The target is a GTP-binding protein from Thermococci.

Target sequence: MKRIKLGHHYYYVVTPDDLSTRKFRGKNIVLEGVVEDKPLVEFLPMELPSWRTTFKIHGFSVEFAGSPCVGKGDTVKVYGRFVGDGIIATAIETERAIFTTEE

Starting binder sequence: MRRRYIVRAARRVAPKTVLLRVEDDRGRTKFAPVPGLSERFIADILYHAANPDNSPMVVSLPANQ

Folding the sequences together gives this model.
């Protein structure tokens, strides 16, 4: 099974078909796809203001703590934990940059 | 309890404060001042408010006050 290191974590390189099984639930994965709709950017005006961005690739929801520069139709690689119907992202890689969570 | 509102406009009203014009899910307008923001955060807010076609912005505010 192919894995890639980003930072100090390893991610299984997966396809959308790999995620149709329970094999990767709870695992760190990287999935490449095209952003399906305009990302929703949420501003959280707490004591420590923060951003949360959500979008979809291959029908899977992606949640990222940050405000990455991505739009509908962009090809991205999403690094994160697979939770069955979605990915809790730790990084979003575009052609130009890699956006990482600050947590 | 917090609710999500669509951000329709944003304007800097003080060095660290942005005034948001927001709408609830029924289209009702509310104004919300947000203090204590860094320059970077203000710039990001103003960018997203001016470019809703790229990535629509929402904000989570305490419900009813």
């Amino acid at each position: 099974m192919k894995r890639i290191k980003l930072g100090h974590h390893y991610y299984y390189v997966v396809t959308p078909d790999d995620l149709s099984t329970r094999k990767f639930r709870g695992k760190n994965i990287v999935l490449e796809g095209v952003v399906e709709d305009k990302p929703l950017v949420e501003f959280l005006p707490m004591e420590l203001p923060s951003w949360r961005t959500t979008f979809k690739i291959h029908g899977f929801s992606v949640e990222f703590a940050g405000s990455p520069c991505v739009g509908k139709g962009d090809t991205v690689k999403v690094y994160g934990r697979f939770v069955g119907d979605g990915i809790i992202a730790t990084a979003i890689e575009t052609e130009r940059a890699i956006f990482t969570t600050e947590e | 309890m917090r609710r999500r509102y669509i951000v329709r406009a944003a304007r800097r009203v003080a060095p660290k404060t942005v005034l948001l014009r927001v709408e609830d899910d029924r289209g009702r307008t509310k104004f919300a001042p947000v203090p204590g923001l860094s320059e970077r955060f203000i710039a990001d807010i103003l960018y997203h408010a001016a470019n809703p076609d790229n990535s629509p912005m929402v904000v989570s505010l305490p419900a009813n006050q």

All structures and outcomes here come from comparing computed predictions, and none has been measured.

## Variant 1

Do the binder edits F41D and M57N bring stronger predicted binding than the starting design, our first reference?

Result: No, predicted binding weakens. In the reference, helix residue F41 lies against target F43, P49, S50 and W51, and M57 in binder strand 4 also meets W51. The variant cannot be placed reliably on the target. Polar replacements may suit this largely hydrophobic patch poorly, but neither edit can be blamed alone.

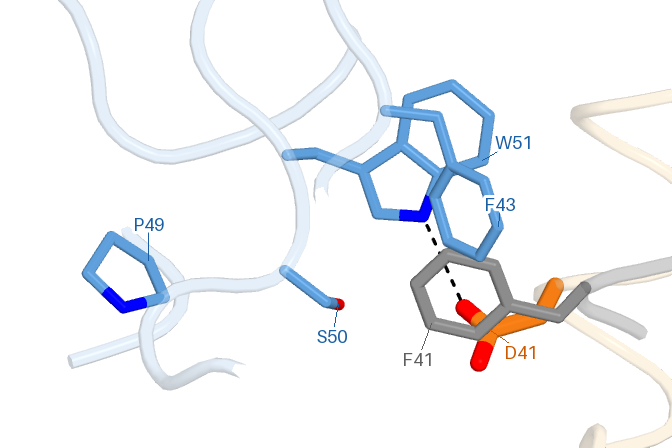
F41D beside target F43, P49, S50 and W51, with the old side chain in gray, the new one in orange and target residues in blue. Dashes in these pictures mark polar contacts in a single prediction; only those that persist from model to model count as bonds in the text.

## Variant 2

Would S55M likely compromise the binder's hold?

Result: Yes, the hold is predicted to loosen. Binder loop residue S55 only grazes target P39 and V41, yet with methionine no dependable binding arrangement emerges. Perhaps this loop accommodates a longer side chain poorly.

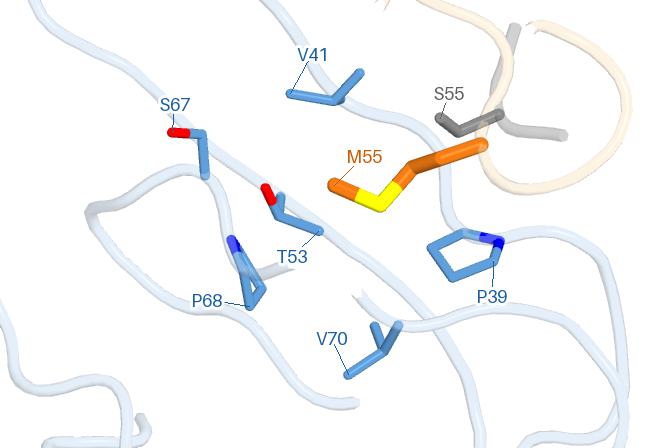
S55M with target P39, V41, S67 and V70.

## Variant 3

Would you expect F41S to help the binder engage the target?

Result: Yes, it should help, and this variant becomes the reference. Serine trades the ring's broad packing for a hydrogen bond to target W51. Elsewhere, binder D44 gains a hydrogen bond to target S67, while binder R2 leaves target M46 for the P45 backbone and E47. These polar contacts may outweigh the lost packing.

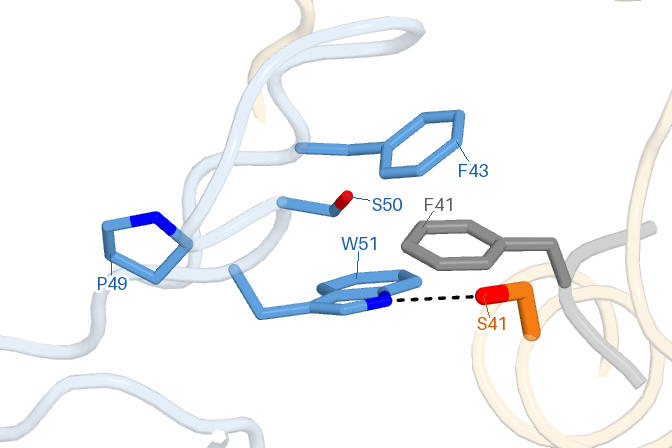
F41S with target F43, P49, S50 and W51.

## Variant 4

Does R2V, in binder strand 1, strengthen predicted binding?

Result: No; it roughly matches the reference, so R2 stays. Valine gives up arginine's salt bridge to target E47 and hydrogen bond to the P45 backbone, and finds no lasting contact. Those bonds apparently add little, perhaps because water competes for them.

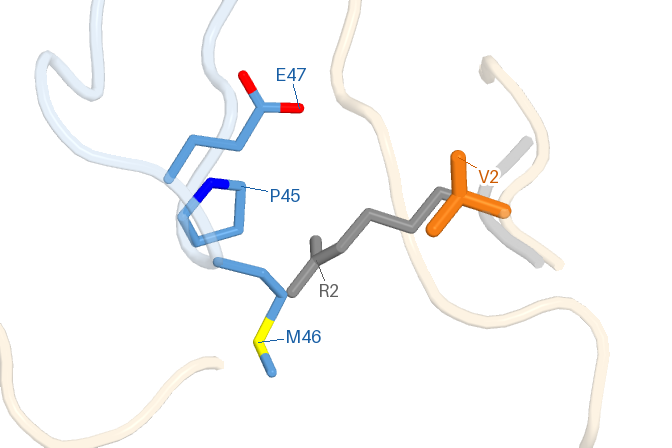
R2V with target P45, M46 and E47.

## Variant 5

Is I45L, in the binder's helix, likely to loosen its hold?

Result: Unlikely; the predicted hold stays about the same, and I45 remains. Both isomers rest against target F43 and W51, suggesting that these rings accept either hydrophobic shape.

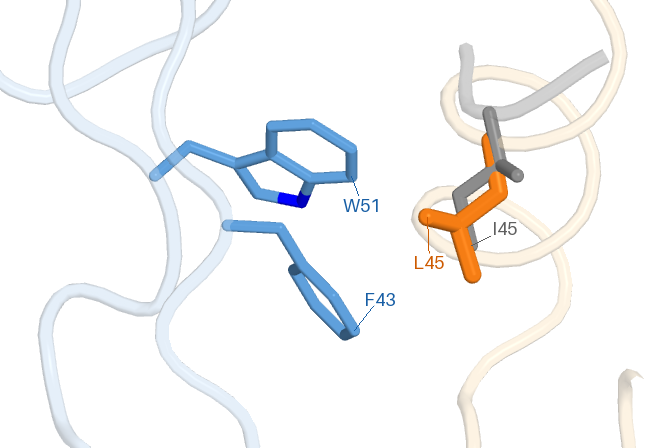
I45L with target F43 and W51.

## Variant 6

Should we expect N54R to help engagement?

Result: Yes, the predicted gain is large, and R54 joins the reference. Binder loop residue N54 merely brushes target K38, P39 and G71. Arginine, long and positively charged, forms a salt bridge with target D74, which probably explains much of the gain.

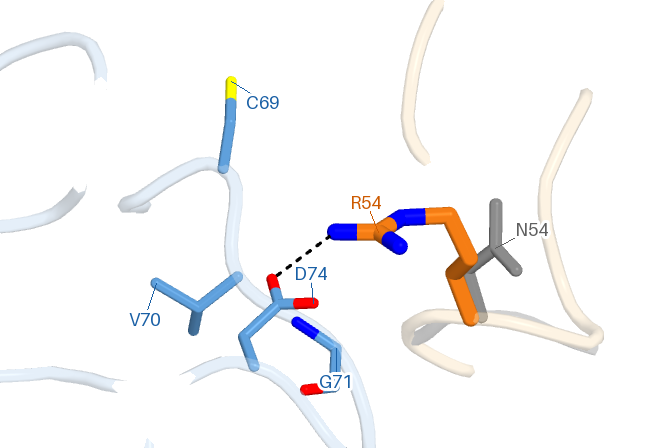
N54R with target C69, V70, G71 and D74.

## Variant 7

Do V22I and R54K produce stronger modelled binding?

Result: No, modelled binding weakens, and neither is kept. Binder position 22, in strand 2, has no persistent target contact with either side chain. K54 retains the positive charge but lies against target G71 without bridging to D74. Lysine's shorter reach is a plausible cause, although an effect of V22I on the binder's fold cannot be excluded.

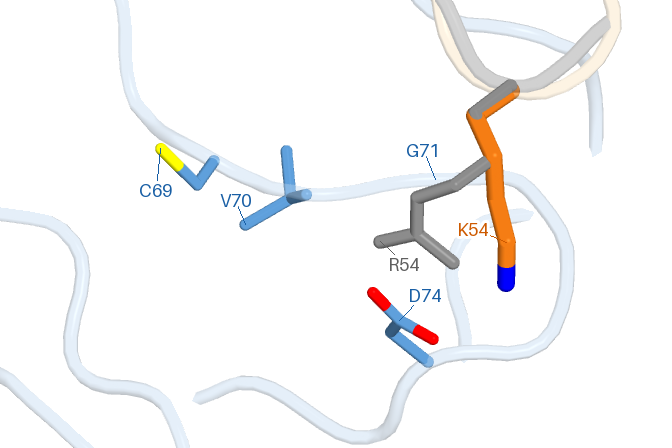
R54K with target C69, V70, G71 and D74.

## Variant 8

Would S41F, restoring the helix's original residue, likely compromise the hold?

Result: Yes, a weaker hold is predicted, so S41 stays. The ring again covers target F43, P49, S50 and W51, but serine's hydrogen bond to W51 disappears, as do binder R2's contacts with target P45 and E47. Since R2V changed little, the local exchange at position 41 seems the likelier cause.

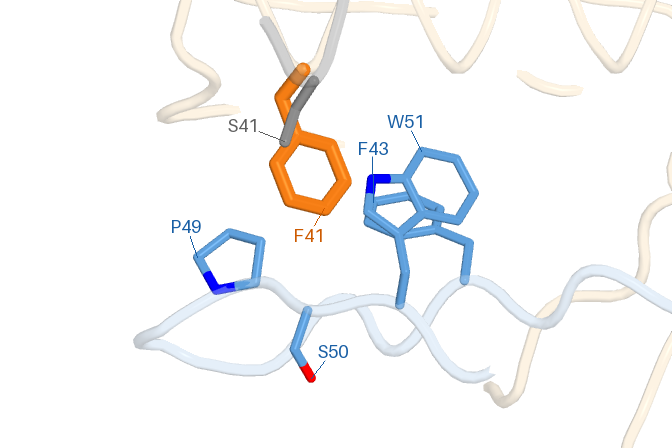
S41F with target F43, P49, S50 and W51.

## Variant 9

Would you expect M57Y to improve engagement?

Result: No, it should hinder engagement severely, and it is dropped. From binder strand 4, M57 nestles against target F43 and W51. With tyrosine, the binder's placement becomes uncertain. A rigid ring with a polar tip may not fit where flexible methionine does.

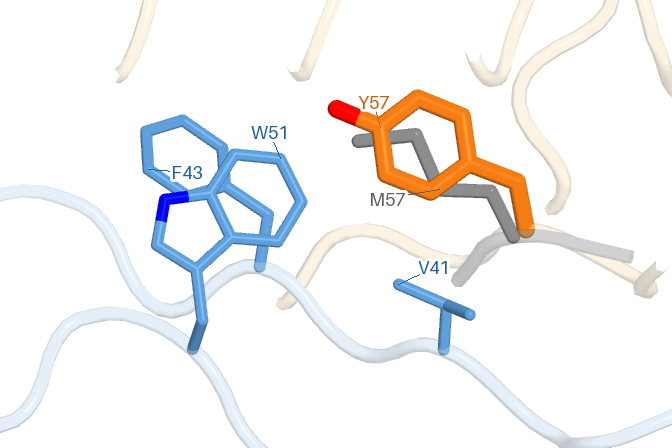
M57Y with target V41, F43 and W51.

## Variant 10

Do the binder loop edits P52Q and S55L strengthen predicted binding?

Result: No, predicted binding falls, and the reference stands. Q52 loses proline's faint contact with target K38, while L55 settles against target V70. Binder D44 also loses its hydrogen bond to target S67, which binder H48 takes up. Losing proline's rigidity or adding bulk could disturb the loop, but this pair cannot distinguish the two.

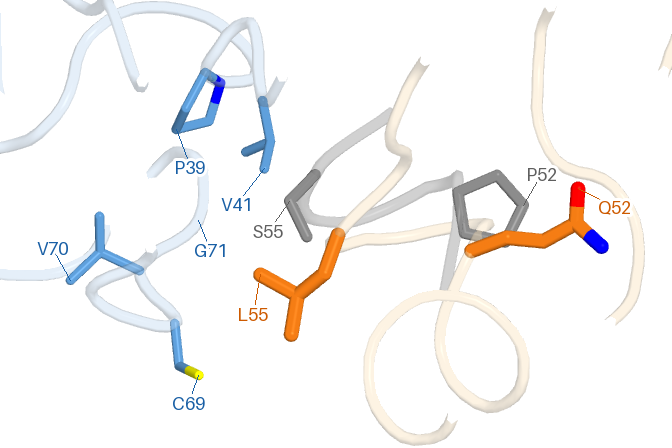
S55L and P52Q with target P39, V41, C69, V70 and G71.

## Variant 11

Are D53E and S60K likely to compromise the hold?

Result: Unlikely; the computed hold hardly changes, and neither is adopted. In the binder's loop, E53 loses aspartate's salt bridge to target K38. In strand 4, K60 loses serine's hydrogen bond to target E42 but preserves backbone pairing with F43 and packing against L44. The lost side-chain bonds appear dispensable.

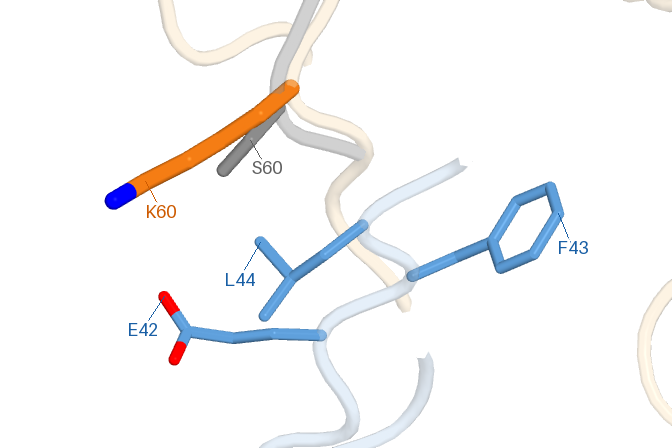
S60K with target E42, F43 and L44.

## Variant 12

Would you expect I45L to help now that the binder carries R54?

Result: No, predicted engagement seems unaffected, and I45 is retained. Leucine again preserves contact with target F43 and W51, while binder M57 shifts from target F43 to V41. The patch seems to tolerate modest repacking.

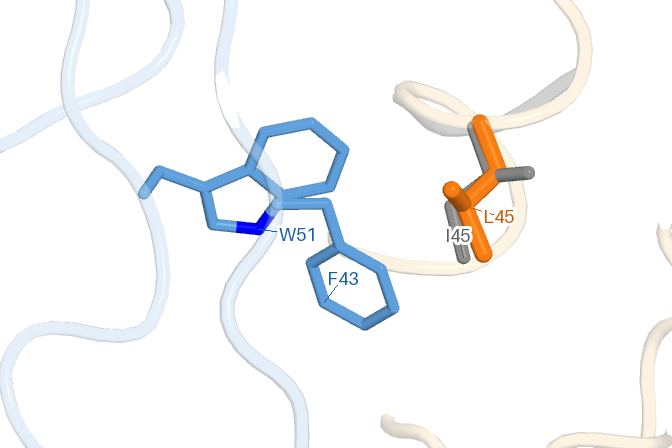
I45L beside target F43 and W51.

## Variant 13

Do P56Q and M57L, in binder strand 4, bring stronger predicted binding?

Result: Yes, stronger binding is predicted, and both enter the reference. Q56 keeps the backbone pairing with target V41, extends it to P39 and touches L40. Unlike proline, glutamine has a backbone NH to donate, which may explain the longer pairing. L57 sits against target V41 and W51, where methionine met F43 and W51. Nearby, binder R54 gains a backbone hydrogen bond with target K72, although binder D53 loses its bridge to target K38. Neither edit can be credited alone.

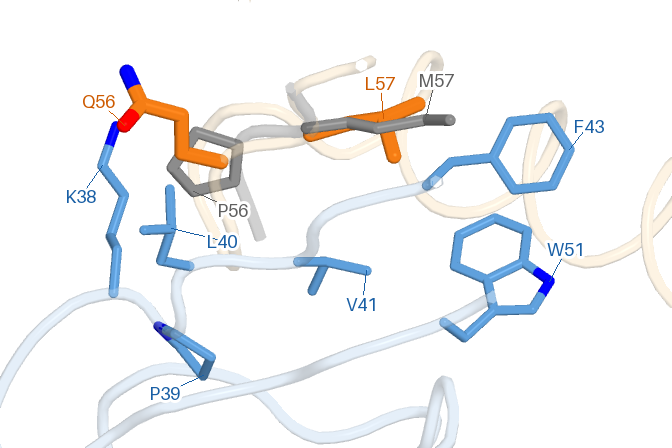
P56Q and M57L with target K38, P39, L40, V41, F43 and W51.

## Variant 14

Would R2I likely weaken the binder's grip?

Result: Unlikely; the modelled grip is much the same, and the reference keeps R2. Isoleucine abandons arginine's contacts with target P45 and E47 without forming stable replacements. As with valine, this suggests that position 2 bears little load.

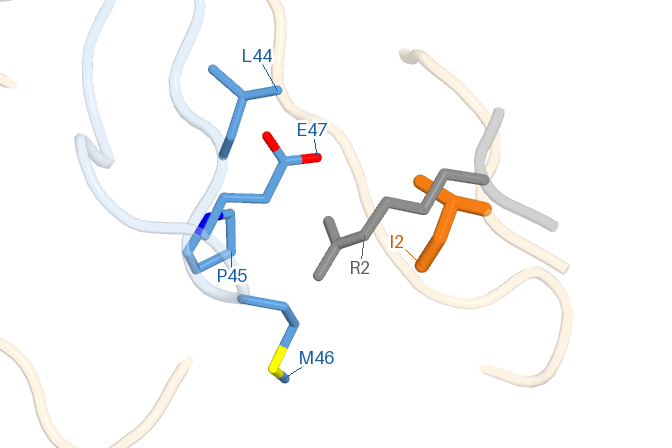
R2I with target L44, P45, M46 and E47.

## Variant 15

Should we expect S55F to aid engagement?

Result: No, it is predicted to hinder it, so S55 stays. Serine rests on target P39, whereas phenylalanine spreads across V41, C69, V70 and G71. Meanwhile, hydrogen bonds from binder S41 to target W51 and binder R54 to target K72 vanish. Bulk here may displace useful contacts, a reading that also fits the methionine and leucine variants.

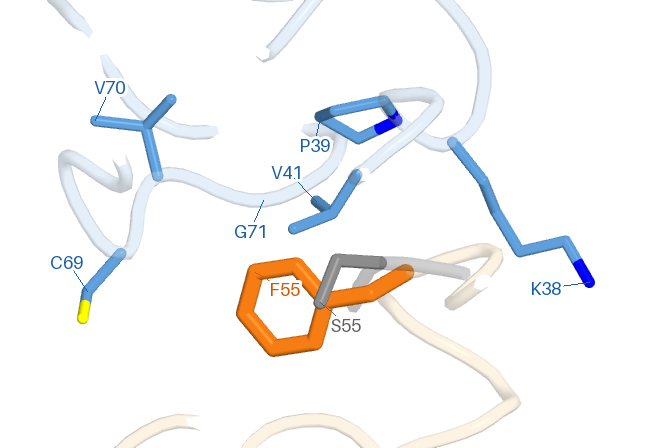
S55F with target P39, V41, C69, V70 and G71.

## Variant 16

Does V59A, in binder strand 4, yield stronger computed binding?

Result: No; it comes out about level with the reference, which keeps V59. Valine contacts target F43 and P45, while alanine scarcely reaches F43. Binder L61 picks up contact with target P45, possibly compensating.

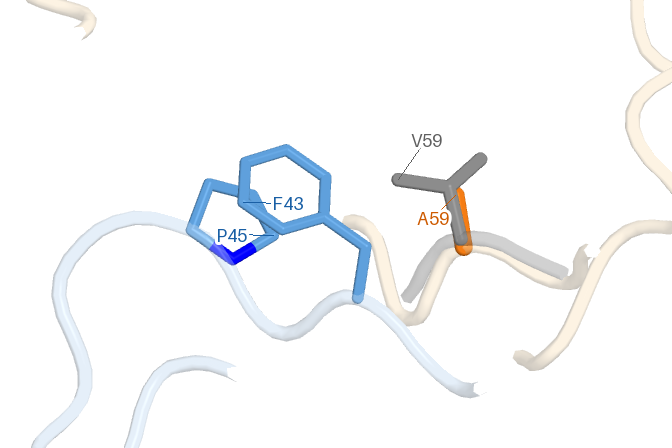
V59A with target F43 and P45.

## Variant 17

Would R2M and H48W likely compromise the hold?

Result: Yes, the predicted loss is large, and both are discarded. M2 exchanges arginine's bonds to target P45 and E47 for packing against M46. On the helix, W48 keeps histidine's contact with target V41 and adds W51, P68 and C69, while binder D44 stops packing against target S67. These contacts do not readily explain so large a loss. Other edits at position 2 changed little, so crowding by tryptophan is a suspect, but H48W is not tested alone.

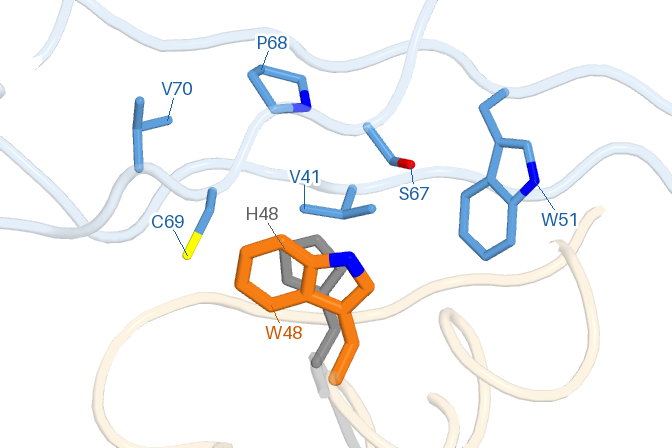
H48W with target V41, W51, S67, P68 and C69.

## What this target wants

The best design is variant 13, which carries F41S, N54R, P56Q and M57L and is predicted to bind far better than the start.

Final sequence: MRRRYIVRAARRVAPKTVLLRVEDDRGRTKFAPVPGLSERSIADILYHAANPDRSQLVVSLPANQ

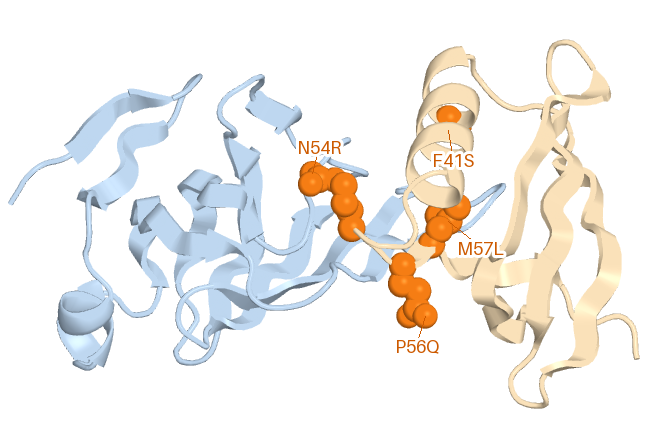
The final complex, with the target in pale blue, the binder in pale orange and side chains that differ from the start as orange spheres.

The predictions favor a binder strand whose backbone, at positions 56, 58 and 60, pairs with target P39, V41 and F43. Beside it, aliphatic side chains cover target V41, F43 and W51: isoleucine or leucine at binder position 45, and leucine at 57, favored together with glutamine in place of proline at 56. Around this core, they favor a small, hydrogen-bonding serine at 41 facing target W51, and arginine at 54 reaching target D74. Positions 2 and 59 tolerate the single edits tried, as do 53 and 60 when edited together.

The predictions argue against bulk at binder position 55, phenylalanine at 41 and tyrosine at 57. Tryptophan at 48, lysine at 54, aspartate at 41 and asparagine at 57 also look unfavorable, though each appears only alongside another edit. On this surface, a well-placed polar bond often fares better than a larger side chain that touches more of the target.